# Editing a nanobody against an FeS cluster biogenesis protein

A tryptophan sits in a loop near the start of this target, an FeS cluster biogenesis domain-containing protein. With the phenylalanine and proline just before it, it offered the starting nanobody a row of rings to lean on. Nothing was tested at the bench: all structures and binding effects here are a model's predictions.

Target sequence: MELHSGTFNPEDFPWQGLTLTPAAAAHIRELAAKQPGILGVRLSVKQTGCAGFGYVLDTVREPDKDDLVFEAEGAKLFVPLKAMPFIDGTEVDYVQEGLNQLFKFHNPKAQNECGCGESFGV

Starting nanobody: QLQLVESGGGLVQPGGSLRLSCEASGFTSGAFVMGWYRQAPGKQRELVAYIIDDDYTYYADSVKGRFTISRDNAKNTVYLQMNSLRPEDTAIYYCAKGVIDDRGRLVPYWGKGTPVTVSS

A model of the two together, with the target as the first chain:
Amino acid sequence: MELHSGTFNPEDFPWQGLTLTPAAAAHIRELAAKQPGILGVRLSVKQTGCAGFGYVLDTVREPDKDDLVFEAEGAKLFVPLKAMPFIDGTEVDYVQEGLNQLFKFHNPKAQNECGCGESFGV
Amino acid sequence: QLQLVESGGGLVQPGGSLRLSCEASGFTSGAFVMGWYRQAPGKQRELVAYIIDDDYTYYADSVKGRFTISRDNAKNTVYLQMNSLRPEDTAIYYCAKGVIDDRGRLVPYWGKGTPVTVSS
Repeated sequence: MELHSGTFNPEDFPWQGLTLTPAAAAHIRELAAKQPGILGVRLSVKQTGCAGFGYVLDTVREPDKDDLVFEAEGAKLFVPLKAMPFIDGTEVDYVQEGLNQLFKFHNPKAQNECGCGESFGV
Repeated sequence: QLQLVESGGGLVQPGGSLRLSCEASGFTSGAFVMGWYRQAPGKQRELVAYIIDDDYTYYADSVKGRFTISRDNAKNTVYLQMNSLRPEDTAIYYCAKGVIDDRGRLVPYWGKGTPVTVSS
């Protein structure tokens, strides 16, 4: 088996994968350090309304067998295979907006997003 | 023993049809992702179509409306129905199955290929 770790080779498969900003990676590491058994976070989608999707973010203790894993700076981002057509290429950020700190998702496949970045249409 | 077996290739006239089959065996259960790639002489391998479970299909622009990917869960088999074939569809067609490794990366497992020639 060729051991190239790039599971998203554009010439072999159509997906480029997801990335984490340094701020997002730092926060994910912080979440994992707070409780034993937390491996990282999982980003998935749910259908919202007639034509939209929402991002769903959870902490992960036990990865799903169908999860893909993207790593940056010791942080792990888990993504269900079925979510990839909708969110491939997303950059996950962690920002301060006013008094709140929250994850933001920059998704190149999104054709419209709400102002908070938690919902998108394709 | 992991195995992908393609069949259904051959020689066909322009405007004709072929149905390719790919039977997967020896793979463990999990999310189903399989696809077809093709490689014409002197060209790079290109994605033709893929299917995830029964939920999502993708087609390259060059084949949309002419090719249809489908699967048969009972036989762990993927099909590519190719209609309105053109000389530029001439290639070796490879089945590929996505396998998620122990680090959570999606890697392809390739079949041996089945040749398709479209020529008058």

Residues are numbered sequentially along each chain, not by an antibody scheme. Each variant was made from the best design so far, the template, and its edits were carried forward only if it outranked that template.

## 1. R103N + L106V

If edited by R103N + L106V, the nanobody was predicted to bind far less strongly. In its CDR3 loop, R103 had only grazed target V69, while L106 had rested against target F13 and W15. The variant could not be placed reliably. Valine may have been too short to reach those rings, though neither edit was tested alone.

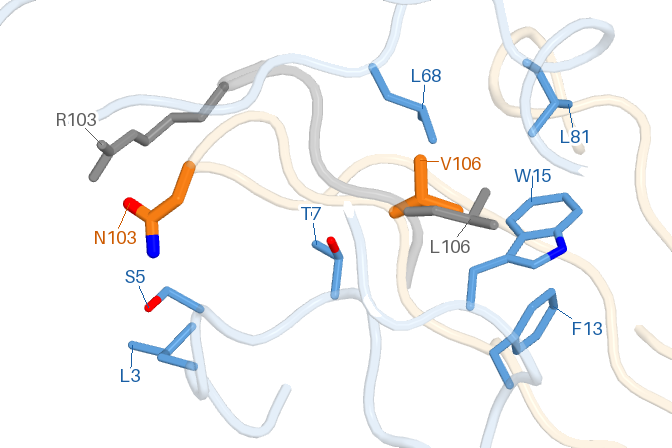
R103N + L106V laid onto the template's pose near target F13, W15 and L68, with old side chains gray, new ones orange and target residues blue. These views use one predicted model apiece and draw its polar contacts as dashes; a bond that most other predictions lack is treated as absent in the text.

## 2. I100H + P108D

Following I100H + P108D, predicted binding was much weaker. In CDR3, I100 had packed against target D66 and L68, and P108 had brushed target D12. No trustworthy pose emerged. Histidine is a polar substitute for isoleucine, and the new aspartate may have been repelled by the target's D12.

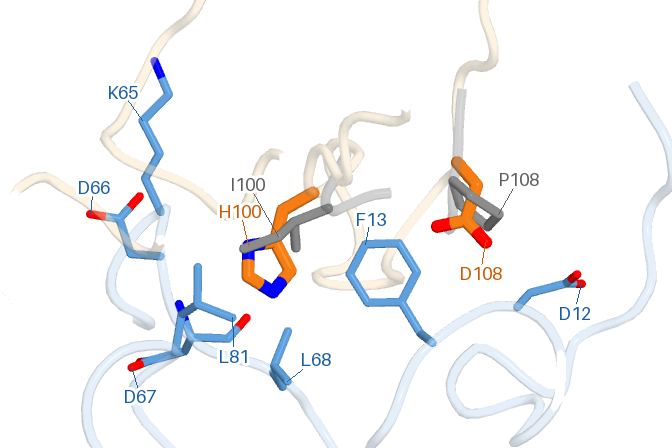
I100H + P108D laid onto the template's pose, with target D12, D66 and L68.

## 3. Y50W + I52Y

Y50W + I52Y, applied to the template, yielded a far looser binder in the model. Both CDR2 residues had met target W15: Y50 hydrogen-bonded to it and also leaned on target P14, while I52 also reached target P85. The variant's placement was uncertain, perhaps because two larger side chains crowded this patch.

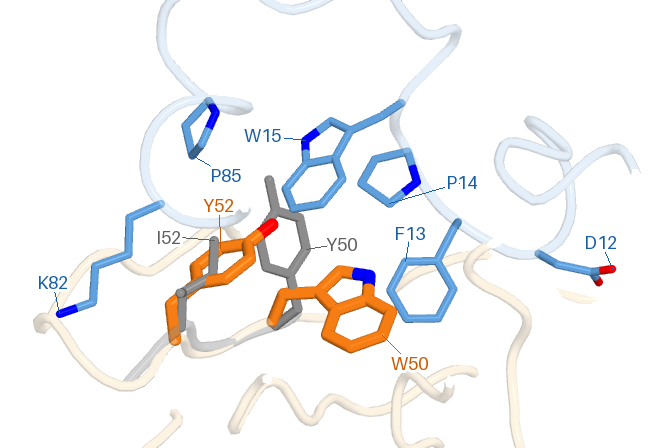
Y50W + I52Y overlaid on the template's pose, beside target P14, W15 and P85.

## 4. Y50F + I52R

With Y50F + I52R in place, the binder was predicted to fall far short of the template, and it had no dependable pose. Phenylalanine lacks the hydroxyl that tyrosine can offer target W15, and arginine brought a charge to a nonpolar contact. Either could have been responsible.

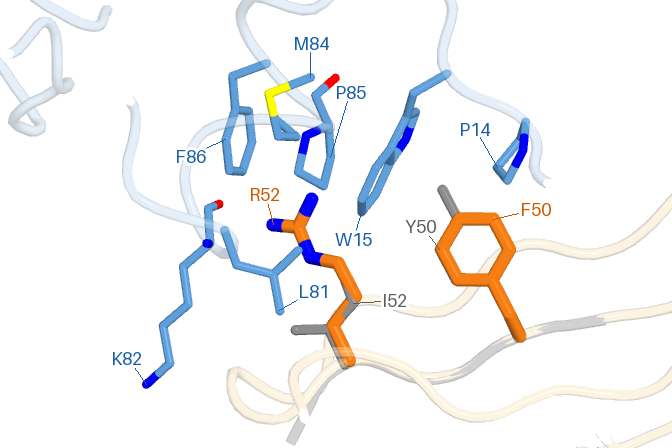
Y50F + I52R overlaid on the template's pose, near target W15, K82 and P85.

## 5. R105H + V107Y

Engineered into the template, R105H + V107Y roughly preserved predicted binding. CDR3 position 105 gave up packing on target T7 for a light touch on V69. Position 107, previously without a steady partner, reached target F8. The loss and gain may have cancelled, or both may have mattered little. Neither edit was kept.

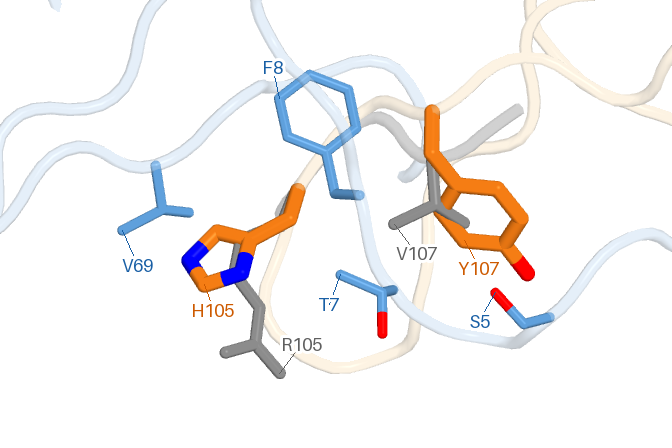
R105H + V107Y with target T7, F8 and V69.

## 6. R105E + L106G

Once edited by R105E + L106G, the nanobody was expected to bind much less strongly. Its R105 had lain against target T7, and its L106 against F13 and W15. The new pose was unreliable, but glycine leaves no side chain to cover those rings, a plausible cost alongside the charge reversal.

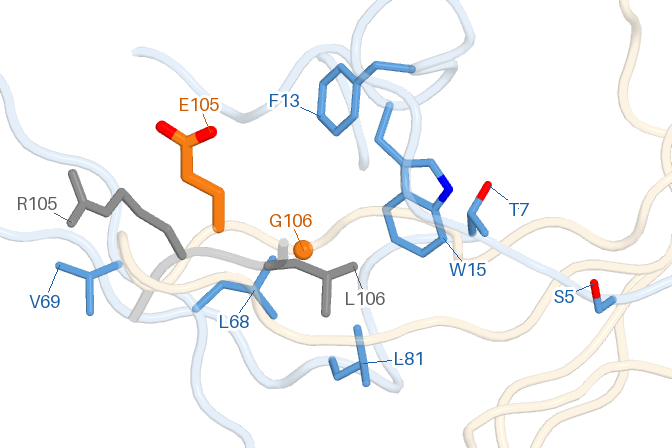
R105E + L106G with target T7, F13 and W15.

## 7. Y56R + L106H

After Y56R + L106H, the modelled binder bound far more weakly and found no convincing pose. In CDR2, Y56 had packed on target P85, a favorable pairing of aromatic ring and proline. Both that contact and the one between binder L106 and target F13 and W15 probably suited the more polar replacements poorly.

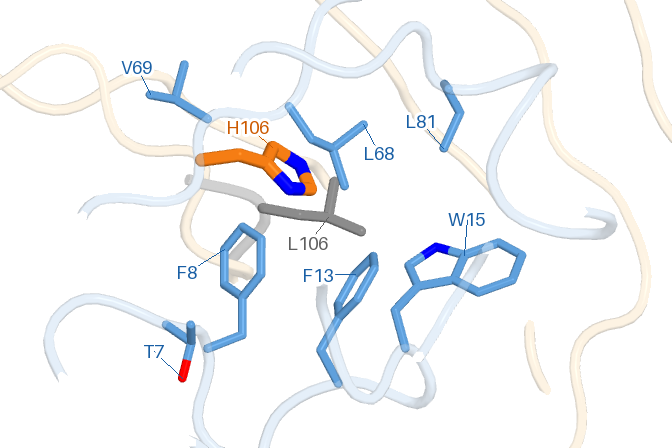
L106H among target F13, W15 and L68.

## 8. R103E + P108L

Applying R103E + P108L yielded a tighter predicted binder, which became the template. Binder position 103 still only grazed target V69. At 108, a faint touch on target D12 gave way to a hydrogen bond between the binder's backbone and that of target G6. The pose shifted, bringing binder I100 against target D67 and binder Y109 against target L3 and S5.

Replacing proline frees the backbone and restores its amide hydrogen, which may have helped CDR3 settle along the target's N-terminal stretch. A contribution from R103E could not be excluded.

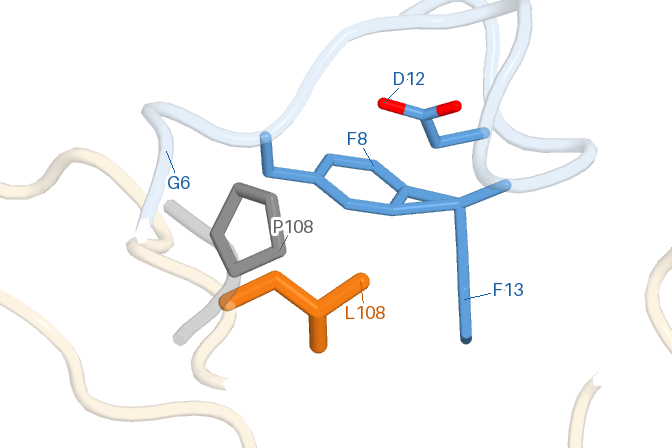
P108L with target G6, D12 and F13.

## 9. Y56F + G104D

With Y56F + G104D in place, the binder appeared in the model to lag far behind the template. Its Y56 had rested on target P85, and its G104 had made a backbone hydrogen bond with target V69. No reliable pose was found. An aspartate near the target's acidic D67 may have been unwelcome, though the lost tyrosine hydroxyl could also have mattered.

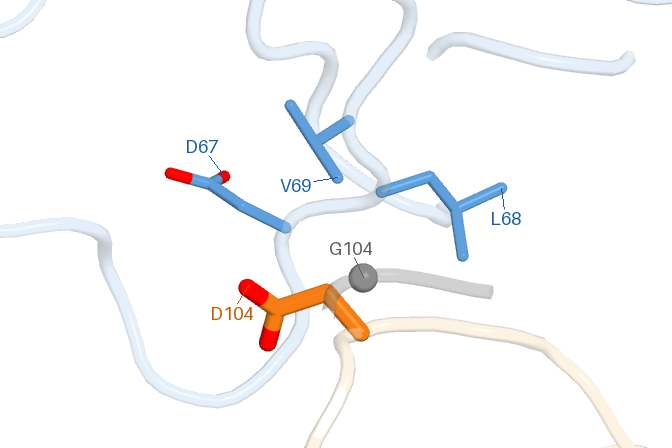
G104D beside target D67, L68 and V69.

## 10. A31P + L108P

Built into the template, A31P + L108P greatly loosened predicted binding. In CDR1, P31 kept alanine's packing on target D66 and L81 but lost the backbone hydrogen bond to D66. Binder P108 packed on target F13 instead of bonding to G6, and in the shifted pose binder Y109 left target L3 and S5. Proline's rigid backbone and missing amide hydrogen could have hurt at either site.

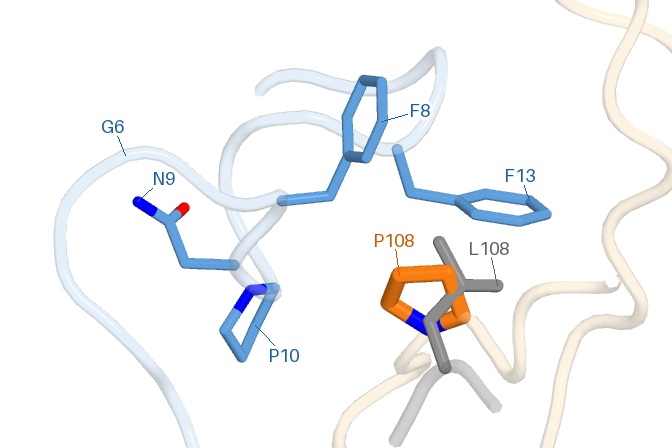
L108P with target G6, F8 and F13.

## 11. S29E + L108T

If given S29E + L108T, the nanobody was predicted to bind about as strongly, so the template stayed. CDR1 position 29 lost a glancing contact with target K65, and binder T108 hydrogen-bonded to the backbone of target E11 instead of G6.

As the pose moved, binder Y37 let go of target D12, and binder Y109 of target S5. New packing on target F13, L81 and F86 may have compensated, suggesting that the bond to G6 was replaceable.

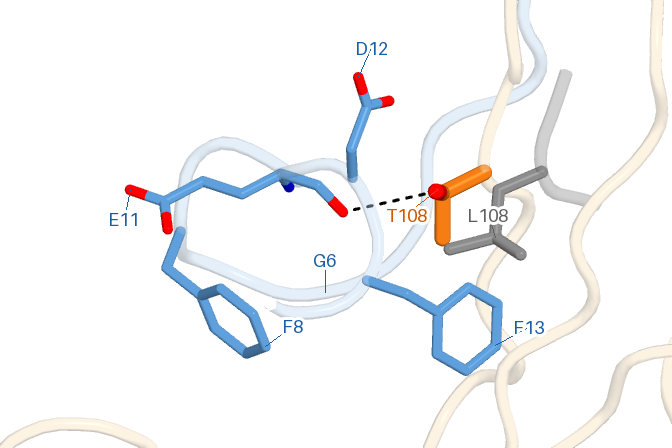
L108T near target G6, E11 and F13.

## 12. Y56H + V107Q

Following Y56H + V107Q, computed binding was weaker. Binder H56 still packed on target P85, while Q107 lost valine's slight contact with target G6. A salt bridge between binder D55 and target K82 also disappeared, so a disturbance of CDR2 may explain the decline.

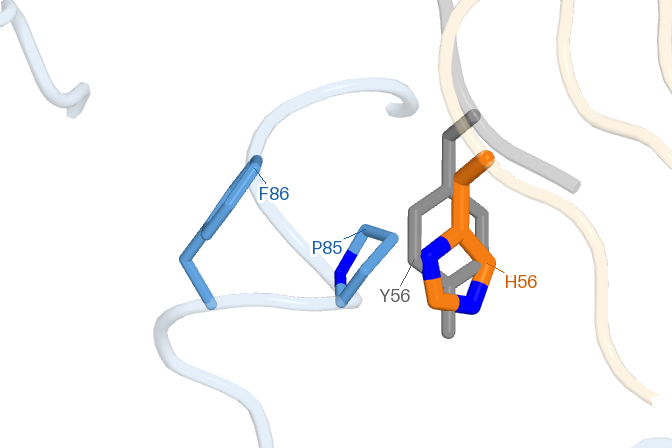
Y56H with target P85 and F86.

## 13. Y58H + L108P

Y58H + L108P, applied to the template, gave a much looser predicted binder. CDR2 position 58 had no stable target contact before or after. Binder P108 again exchanged the bond to target G6 for packing on F13. The shifted pose gained a salt bridge from binder R45 to target D12 but lost contacts with target L3, L81 and K82. The proline, shared with variant 10, was the likelier cause.

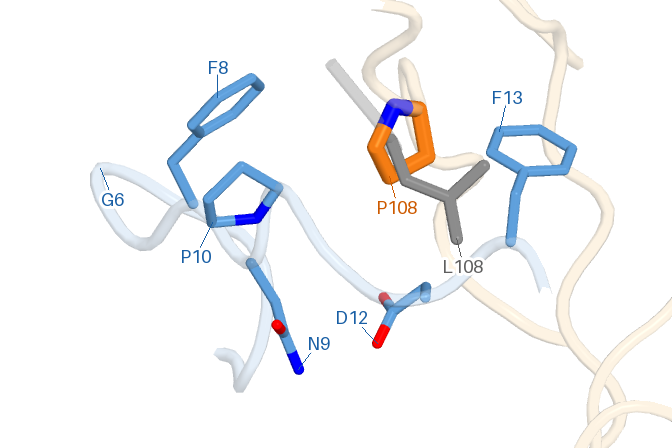
L108P near target G6, D12 and F13.

## 14. G30L + D53S

Carrying G30L + D53S, the binder was predicted to underperform the template by a wide margin. In CDR1, G30 had skimmed target K65 and D66, and in CDR2, D53 had lain against target K82. With no credible new pose, the contacts did not settle the cause. Losing glycine's flexibility or the negative charge beside that lysine might have contributed.

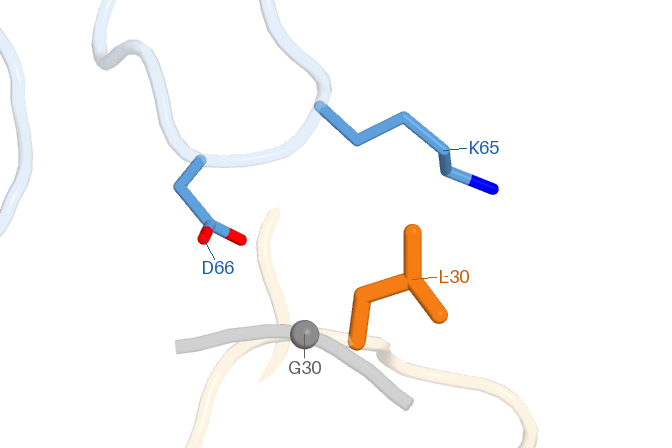
G30L beside target K65 and D66.

## 15. Y50I + L108Q

Introduced into the template, Y50I + L108Q sharply loosened modelled binding. Binder Y50 had packed on target F13, P14 and W15 and hydrogen-bonded to the tryptophan, whereas isoleucine scarcely reached P14. Binder Q108 traded the bond to target G6 for packing on F13, and binder I52 gained target L81. Losing the tyrosine's broad contact seemed the larger cost, although it was not isolated.

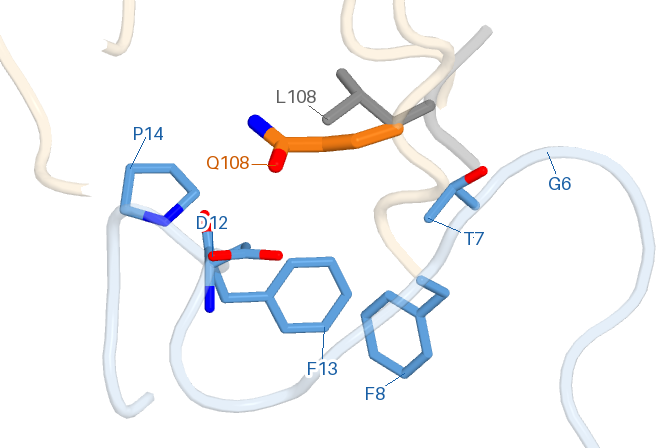
L108Q with target G6, F13 and P14.

## 16. I52M + I100F

When edited by I52M + I100F, the nanobody was expected to bind far less strongly, and its pose became uncertain. Its I52 had sat against target W15 and P85, and its I100 among target D66, D67, L68 and L81. Compact, branched isoleucine may have fitted these spots better than flexible methionine or bulky phenylalanine.

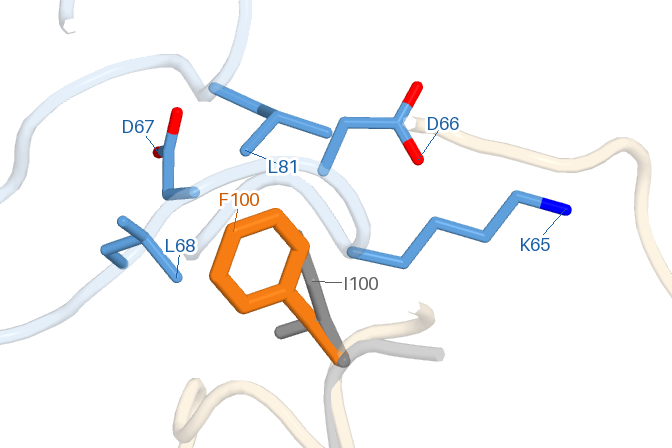
I100F laid onto the template's pose, among target D66, D67, L68 and L81.

## 17. F32S + L108F

Following F32S + L108F, the binder was predicted to bind more strongly, and both edits entered the template. CDR1 position 32, formerly without a steady contact, now brushed target L81. Binder F108 packed on target F13 in place of the backbone bond to G6.

Elsewhere, binder V33 moved from target L81 to F13, binder I52 picked up L81, and framework R45 formed a salt bridge with target D12. Binder Y50 lost target P14, and binder W110 lost a backbone bond to target H4. Pairing two aromatic rings may have helped, since proline and glutamine had also reached F13 in variants that fared poorly. Those variants carried other edits, however, and F32S may share the credit here.

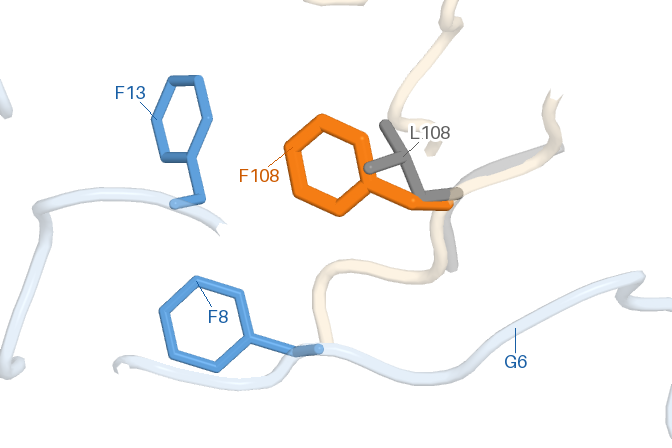
L108F with target G6, F8 and F13.

## 18. I52E + G104F

Applying I52E + G104F yielded a far looser binder by prediction. Binder F104 kept the backbone bond to target V69 and added packing on target P63, D67, L68, V69 and F78. Binder E52 still met target W15 and P85 but lost L81 and K82. Placing a charge against nonpolar rings may have outweighed the added packing, or the phenylalanine may have strained CDR3.

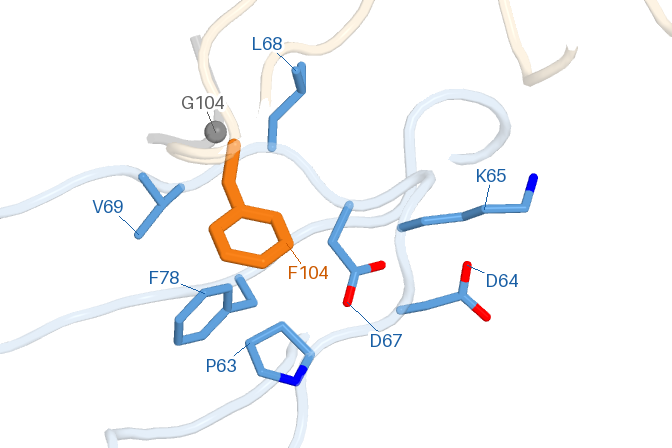
G104F among target P63, D67, L68, V69 and F78.

## What this target wants from a binder

The best design was variant 17, carrying F32S + R103E + P108F relative to the start. It ranked far above the starting nanobody, with a confidently predicted interface.

Final nanobody: QLQLVESGGGLVQPGGSLRLSCEASGFTSGASVMGWYRQAPGKQRELVAYIIDDDYTYYADSVKGRFTISRDNAKNTVYLQMNSLRPEDTAIYYCAKGVIDDEGRLVFYWGKGTPVTVSS

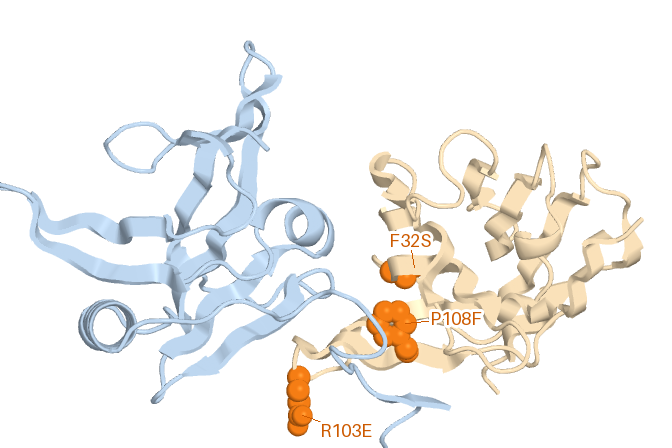
The final complex, with the target pale blue, the binder pale orange and side chains that differ from the start as orange spheres.

The predictions favor nonpolar cover for target F13, W15, L68, L81 and P85. On the binder, that means tyrosines at 50 and 56, the first hydrogen-bonding to target W15, and branched hydrophobic side chains at I52, I100 and L106. Position 108 did best as phenylalanine, in company with S32, while leucine and threonine were also accommodated.

Polar contacts complete the favored interface: backbone hydrogen bonds from binder A31 and G104 to target D66 and V69, and salt bridges from binder R45 and D55 to target D12 and K82.

Because edits came in pairs, lessons about single positions remain inferences. Within that limit, the predictions argue against proline at binder positions 31 and 108, charge at 52, shorter or more polar residues at 106, rings at 100, and replacing the tyrosine at 50.